The starting design is an 81-residue minibinder with two helices joined by a short loop. Its target is a DUF2507 domain-containing protein from Bacillaceae, possibly a single domain of it.

Target sequence: MEQKKEEVVESQSVPVFGYELIRDLLLPDILGKHTPDILYWGGKQLARKFPLPSNDELISFFREAGWGDLAIVEQKKNEITFELSGEFVKRRNSLKSDASFKLETGFLAEFVQMQNKFVTEATDELHKRNRTVKITAVWDDKDRVE

Starting design: MRRRRRRSSRRRRERRREIELLEFLYAFVQYILERYEEKKDELLSSGGENEKLIELMEQRIDSLRNMLDELEEEIEELKRQ

In silico complex, binder last:
């Protein structure tokens, strides 16, 4: 017999300003010009704490984390491209910061590496016109990670 | 006279705290750089050939090395004061 109040927690919301205060003001202020690389590495560490078994759970995780609406838009031999969109992404895309989406990019690099077992790195590209982010992960099928 | 000594002492303590914070950041960035260097070495020793992947790893390693250089310069400047 499950209790109803545990399921209600998943629908809570927080003020966007509070979320952005931590991610877009506090962390860059502390880390300075080193923020992009540190957050990329931090995203990888987060992915290891949340070993997601599928793309469906990845997409759900991004929505639950307030990171945005994630879609896979292209797959090539050693490359996958995601598109990140949504209201929070649009708001944050207007920030002039190299670090704005490095946490998400590092998370995706590590997620892909954990799925296919190849060393994987990723980069992000901001698309100002439609205010989305494309994140491209690349790997090499000769260096399997154990 | 006492005020002047306290102001000079306070500035020295503030500078020492700033140096300590930069030294912690240096150690953290160095740790990250070492992880990336190890990962790149493993890729190359296993025959990795993906030029996009290698270029991304090299760009990140270069960025981290530049950060260490800048932190070292900043620390040295504070110590010279």
């Amino acid at each position: 017999m499950e209790q109803k109040k545990e399921e209600v927690v998943e629908s809570q919301s927080v003020p966007v300003f509070g979320y952005e205060l931590i991610r877009d003001l506090l962390l860059p202020d502390i880390l300075g010009k080193h923020t992009p690389d540190i957050l990329y590495w931090g995203g990888k560490q987060l992915a290891r704490k949340f070993p997601l078994p599928s793309n469906d759970e990845l997409i759900s995780f991004f929505r639950e984390a307030g990171w945005g609406d994630l879609a896979i838009v292209e797959q090539k031999k050693n490359e996958i491209t995601f598109e990140l969109s949504g209201e929070f992404v649009k708001r944050r895309n207007s920030l002039k910061s190299d670090a704005s989406f490095k946490l998400e990019t590092g998370f995706l690099a590590e997620f892909v590496q954990m799925q296919n077992k190849f060393v994987t790195e990723a980069t992000d590209e901001l698309h100002k016109r439609n205010r989305t982010v494309k994140i491209t992960a690349v790997w090499d099928d000769k260096d399997r990670v154990e | 006279m006492r005020r002047r000594r306290r102001r000079s002492s306070r500035r020295r303590r503030e500078r020492r705290r700033e140096i300590e914070l930069l030294e912690f950041l240096y150690a953290f960035v160095q740790y990250i750089l070492e992880r990336y260097e190890e990962k790149k070495d493993e890729l190359l020793s296993s025959g990795g050939e993906n030029e996009k992947l290698i270029e991304l790893m090299e760009q990140r390693i270069d960025s981290l090395r530049n950060m260490l250089d800048e932190l070292e310069e900043e620390i040295e400047e504070l110590k010279r004061q």

Every structure and effect on binding described here comes from computation, not experiment.

The binder lies across a target helix and the strands beside it. On its first helix, F28, Y31 and I32 gather around the target's W41, Y36 meets the target's Y40 and K44, and K39 hydrogen-bonds to the target's Q113. The binder's loop residues E49 and N50 hydrogen-bond along the target's W139 and D140. On the second helix, L53, L56 and M57 cover the target strands around E121, R60 forms a salt bridge with that glutamate, and M67 rests against the target's H34 and D37.

## Variant 1: N50Y

N50Y is predicted to bind about as well as the starting design. In the binder's loop, N50 hydrogen-bonds to the backbone of the target's W139 and, through its own backbone, to the target's D140. Tyrosine keeps the D140 bond and gives up the other, instead lying against the target's N78 and W139 and hydrogen-bonding to its E79. The binder's Y36 also gains a bond to the target's E121. The gains and the loss may cancel, and the change is not kept.

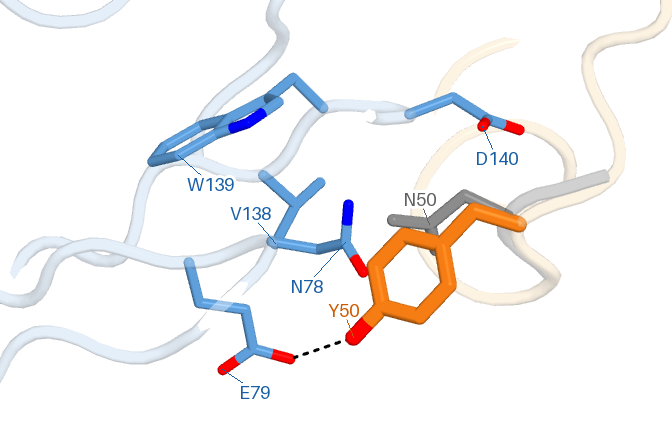
N50Y beside the target's N78, E79, V138, W139 and D140, with the old side chain gray, the new one orange and target residues blue. Throughout, dashed lines are the polar contacts of just the one model drawn; the text counts only contacts that most of the models share.

## Variant 2: L71I

For the L71I variant, predicted binding is essentially unchanged. L71, toward the end of the binder's second helix, has no consistent contact with the target, and the isoleucine cannot be placed reliably. Exchanging similar hydrophobic side chains at the margin of the site plausibly matters little. Leucine stays.

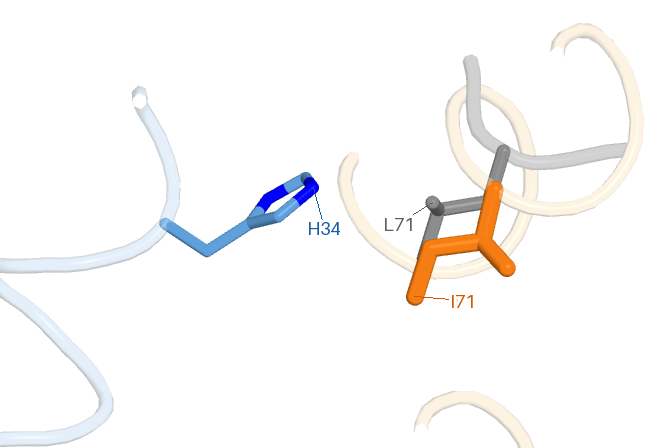
L71I near the target's H34.

## Variant 3: Y36W and L56H

With Y36W and L56H, we'd expect weaker binding than with the best design so far. On the binder's first helix, Y36 lies against the target's Y40 and hydrogen-bonds to its K44, while L56 on the second covers the target's E121 and A122. Tryptophan is bulkier and lacks the hydroxyl, and histidine is more polar than leucine. Neither new residue has a dependable modelled position, so the loss cannot be traced to either. Both are dropped.

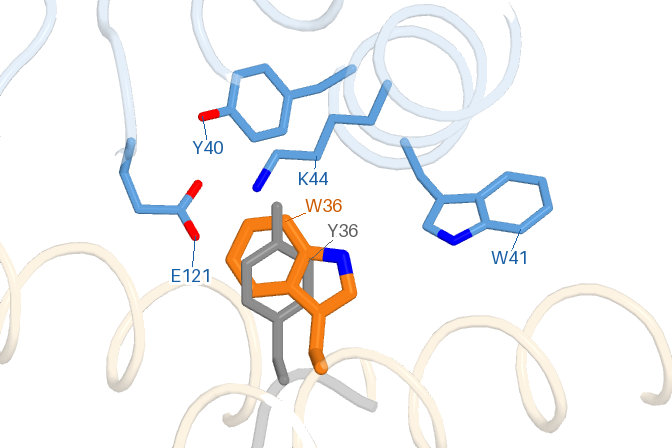
Y36W with the target's Y40, W41, K44 and E121.

## Variant 4: I32L

I32L has no clear effect on predicted binding. Both side chains sit on the binder's first helix against the target's W41, whose broad ring appears to accept either aliphatic shape. A new hydrogen bond from the binder's S46 to the target's D143 brings no evident benefit. Isoleucine stays.

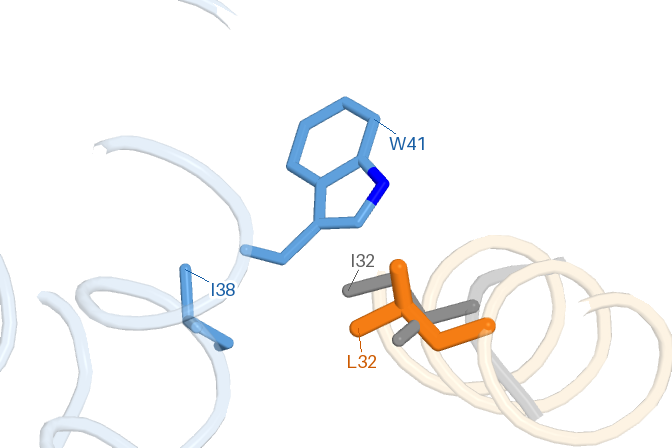
I32L with the target's I38 and W41.

## Variant 5: L71V

L71V shows no real departure from the best design so far in computed affinity. The smaller valine, like isoleucine before it, has no reliable placement, and the leucine it replaces has no lasting target contact to lose. The change is set aside.

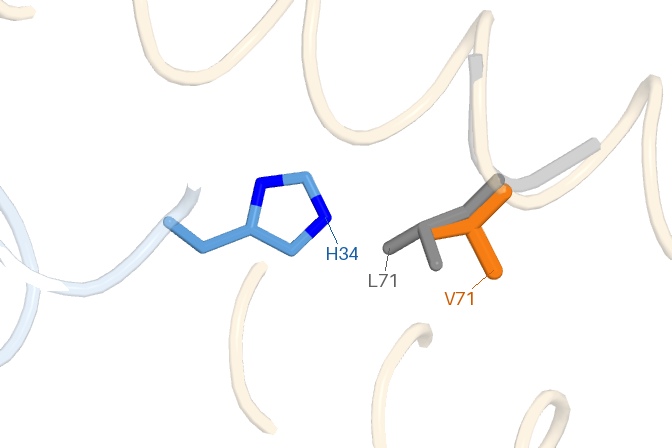
L71V near the target's H34.

## Variant 6: Y36K and K52Y

For the Y36K and K52Y variant, binding is predicted to deteriorate. Y36K replaces the ring that lies on the target's Y40 and puts a positive charge near the target's K44. K52Y, early in the binder's second helix, replaces a lysine that touches the target's V138 and forms a salt bridge with its E79, which a neutral tyrosine cannot do. Either could be costly, but the new side chains have no trustworthy positions and the effects cannot be separated. Neither is kept.

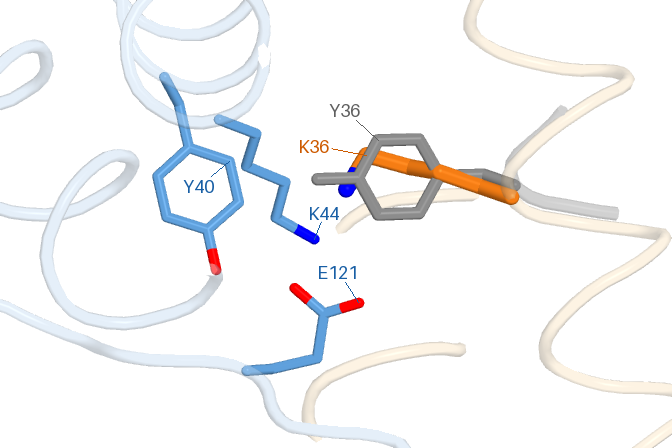
Y36K with the target's Y40, K44 and E121.

## Variant 7: Y36R

For Y36R, we'd expect binding on par with the best design so far. The model leaves the arginine's position uncertain, so contacts do not explain how it makes up for tyrosine's hold on the target's Y40 and K44. Still, this single change suggests that position 36 can do without an aromatic ring and can tolerate a positive charge. That is a reason not to blame the paired losses on position 36 alone. Tyrosine stays.

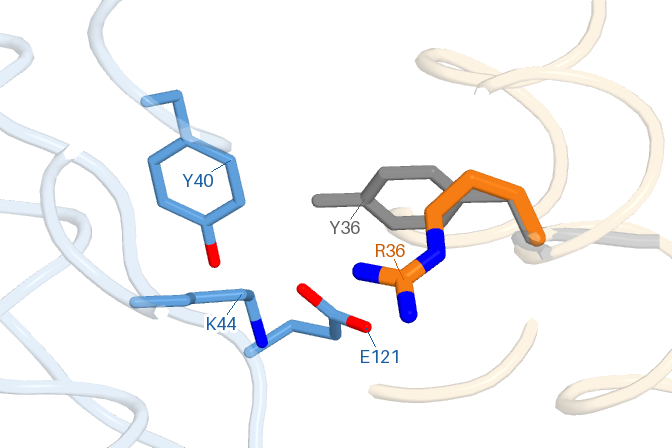
Y36R with the target's Y40, K44 and E121.

## Variant 8: E42K and S46A

E42K and S46A together improve predicted binding. Both lie late in the binder's first helix. E42 has no regular target contact, and the lysine only grazes the target's D143 and R144. S46 brushes the target's K142 and D143, whereas alanine settles against D143. Reversing the charge at 42 may suit the nearby aspartate, and alanine both favors a helix and offers a small packing surface. Neither is tested alone, so the credit belongs to the pair. Both are carried forward in the new best design so far.

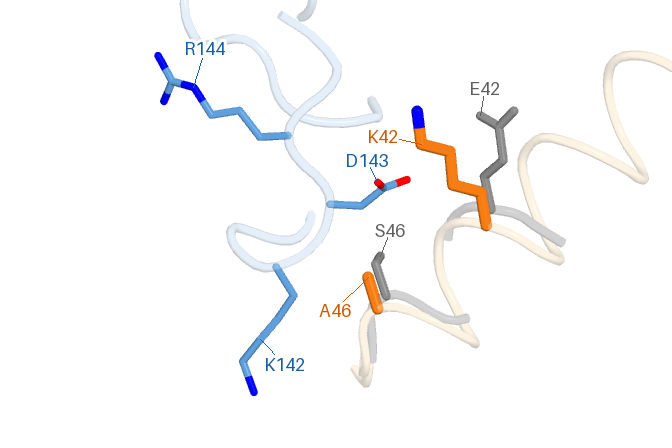
S46A and E42K with the target's K142, D143 and R144.

## Variant 9: K39F

K39F brings a decline in computed affinity from the best design so far. From the binder's first helix, K39 runs along the target's V119, hydrogen-bonds to its Q113 and forms a salt bridge with its E121, though it also comes near the like charge of the target's K44. Phenylalanine, which finds no reliable position, would remove that repulsion but can make neither polar interaction. The lysine's partners seem to outweigh its awkward neighbor, and it stays.

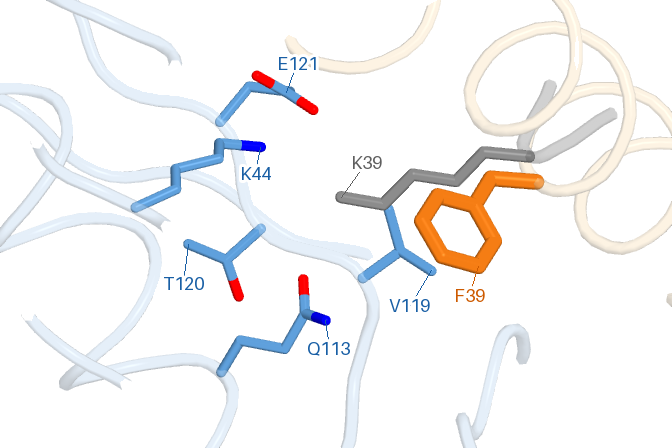
K39F with the target's K44, Q113, V119, T120 and E121.

## Variant 10: M67Q

For the M67Q variant, predicted binding improves by a large margin. On the binder's second helix, M67 simply rests against the target's H34 and D37. Glutamine has a similar reach and keeps the packing on H34, but its amide hydrogen-bonds to both residues. Matching a polar tip to this polar patch is the likely source of the gain.

The first helix also sits differently: V29 now meets the target's H34, I32 reaches its I38, and K39 hydrogen-bonds to the backbone of its T120. Two hydrogen bonds disappear, from the binder's Y36 to the target's K44 and from the binder's S63 to the target's D37. M67Q joins E42K and S46A in the best design so far.

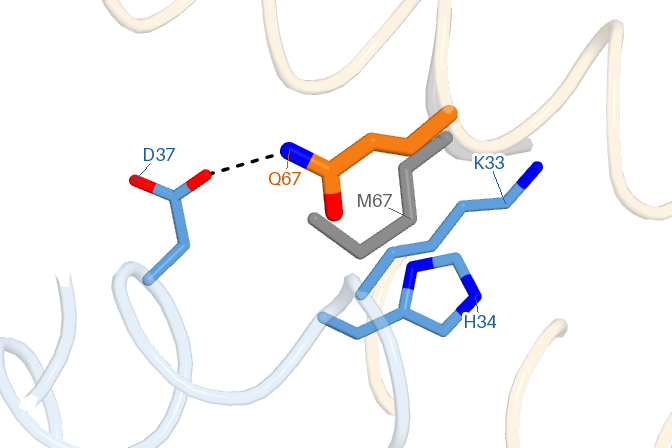
M67Q with the target's K33, H34 and D37.

## Variant 11: Y31H

With Y31H, we'd expect binding to match that of the best design so far. Histidine lies against the target's W41 as tyrosine does, so a smaller ring seems adequate at this spot on the first helix. The binder's Y36 loses its packing on the target's Y40, and L56 its packing on the target's A122, without an evident penalty. The change is not kept.

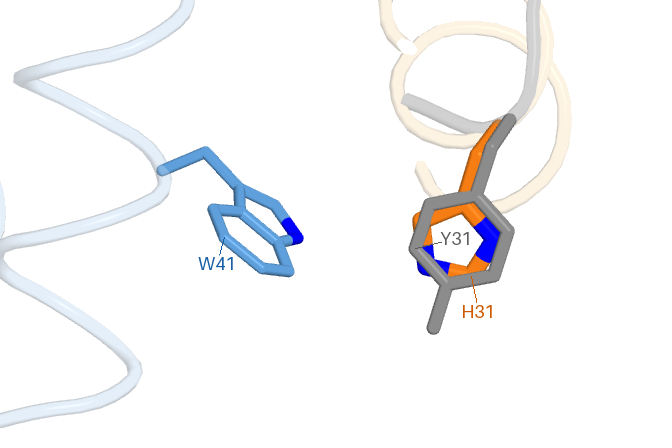
Y31H with the target's W41.

## Variant 12: E49W and L53A

E49W and L53A together weaken predicted binding severely. In the binder's loop, E49 forms a salt bridge with the target's K142 and a backbone hydrogen bond to its D140, while tryptophan only skims K142. On the second helix, L53 nestles among the target's V119, E121, V138, W139 and D140, and alanine is too short to do more than graze that surface.

The binder's K39, A46 and L56 also lose contacts, although S63 regains its bond to the target's D37. An unfilled hollow and a broken charge pair probably both contribute, in unknown shares. Both changes are dropped.

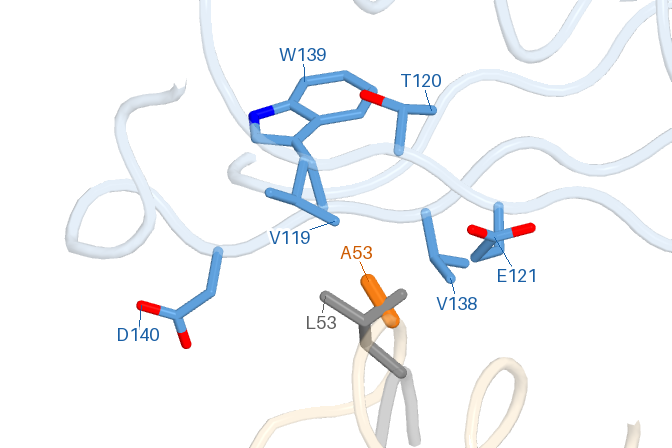
L53A with the target's V119, T120, E121, V138, W139 and D140.

## Variant 13: L56P

L56P lowers computed affinity relative to the best design so far. Leucine spans the target's E121, A122 and T123, but proline touches only T123. Proline also lacks the backbone hydrogen that a helix relies on, so it may distort the binder's second helix. Consistent with a wider shift, the binder's L43, E49 and M57 lose packing, L53 picks up the target's T120, and K52 approaches the like-charged K76 of the target. Leucine stays.

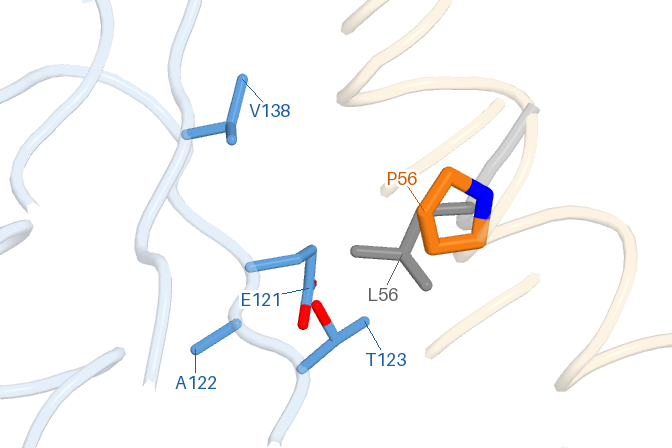
L56P with the target's E121, A122, T123 and V138.

## Variant 14: I32H and K39H

For the I32H and K39H variant, binding is predicted to worsen. Histidine at 32 keeps the contact with the target's W41 but loses its I38. Histidine at 39 still touches the target's V119 but gives up the bonds to Q113 and T120 and the salt bridge with E121. Along the same helix, the binder's V29, Y31 and Y36 lose packing, which new contacts from N50 and K52 apparently do not offset. The result agrees with K39F in suggesting that the lysine's reach and charge matter, though I32H may share the cost. Neither is kept.

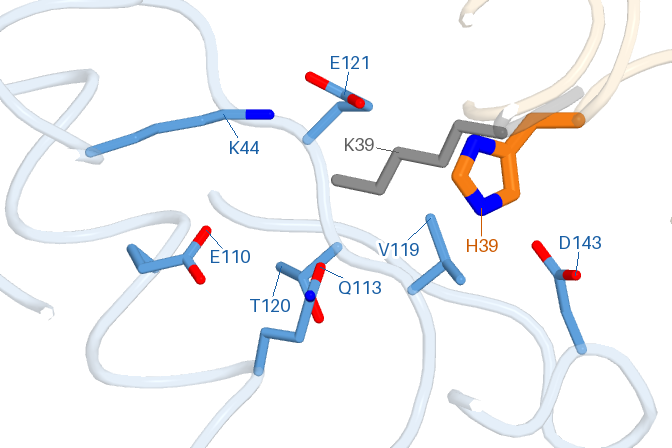
K39H with the target's K44, E110, Q113, V119, T120, E121 and D143.

## Variant 15: L56M and R60K

With L56M and R60K, we'd expect binding level with the best design so far. Methionine keeps leucine's contacts with the target's E121, A122 and T123 and adds V138. One turn along the second helix, lysine abandons arginine's interactions with the target's Y40, E121 and A122 for a salt bridge with its D37. Both changes may be harmless, or extra packing at 56 may mask a loss at 60. Neither is carried forward.

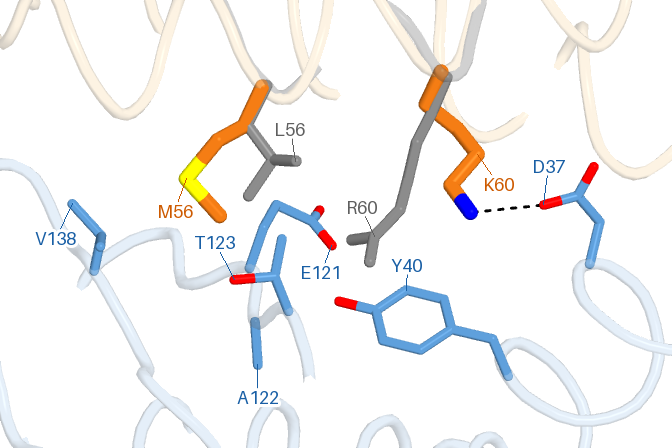
L56M and R60K with the target's D37, Y40, E121, A122, T123 and V138.

## Variant 16: E55N

E55N leaves predicted binding about where it is. Neither side chain at this position on the second helix engages the target consistently, which probably explains why removing the charge matters little. The binder's E70 loses its packing on the target's K33 at no apparent cost. Glutamate stays.

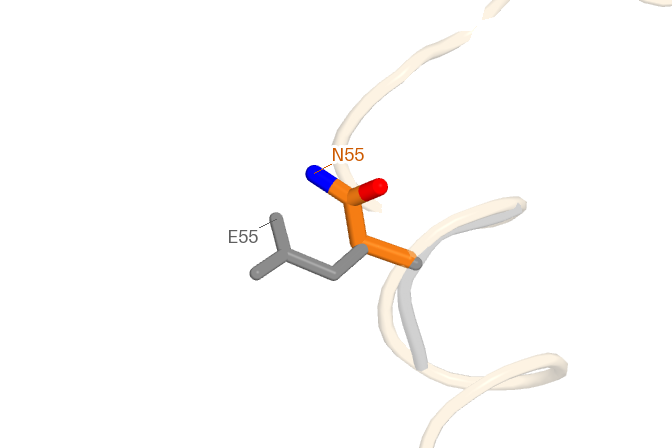
E55N, with no target residue close enough to be drawn.

## The overall best design

The best design carries E42K, S46A and M67Q. It is predicted to bind far better than the starting design, and its interface is modelled with confidence.

Final design: MRRRRRRSSRRRRERRREIELLEFLYAFVQYILERYEEKKDKLLSAGGENEKLIELMEQRIDSLRNQLDELEEEIEELKRQ

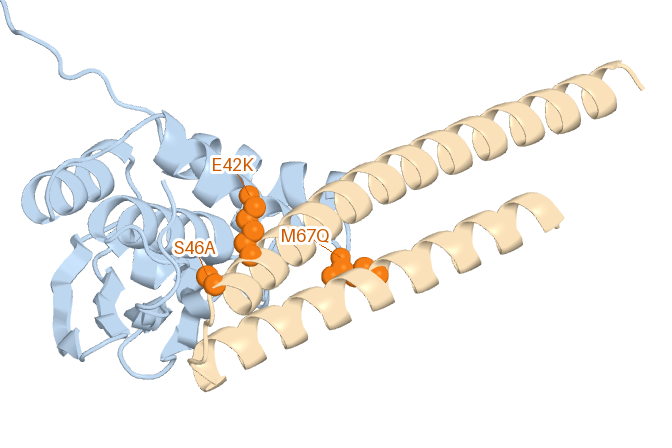
The whole final complex, with the target pale blue, the binder pale orange and the side chains that differ from the start shown as orange spheres.

## What this target wants

On the target's helical side, the predictions favor glutamine at binder position 67, where it hydrogen-bonds to the target's H34 and D37. Nearby, the binder's F28, Y31 and I32 cover the target's W41 with aromatic and aliphatic surface, and histidine at 31 or leucine at 32 is tolerated.

Over the target's strands, the predictions favor lysine at 39, reaching the target's Q113, T120 and E121, and substantial, helix-compatible hydrophobic side chains at 53 and 56. Around the binder's loop they favor K42 with A46, and keeping E49 paired with the target's K142. The evidence for positions 42, 46, 49 and 53 comes only from paired changes, as does the hint that lysine can serve for arginine at 60.

Positions 36, 50, 55 and 71 accept the single changes tried without a predicted gain, although L71 touches the target's H34 in the final design and may be less free there. The predictions argue against a ring in place of K39, proline at 56 and, most strongly, shrinking L53 while replacing the charge of E49.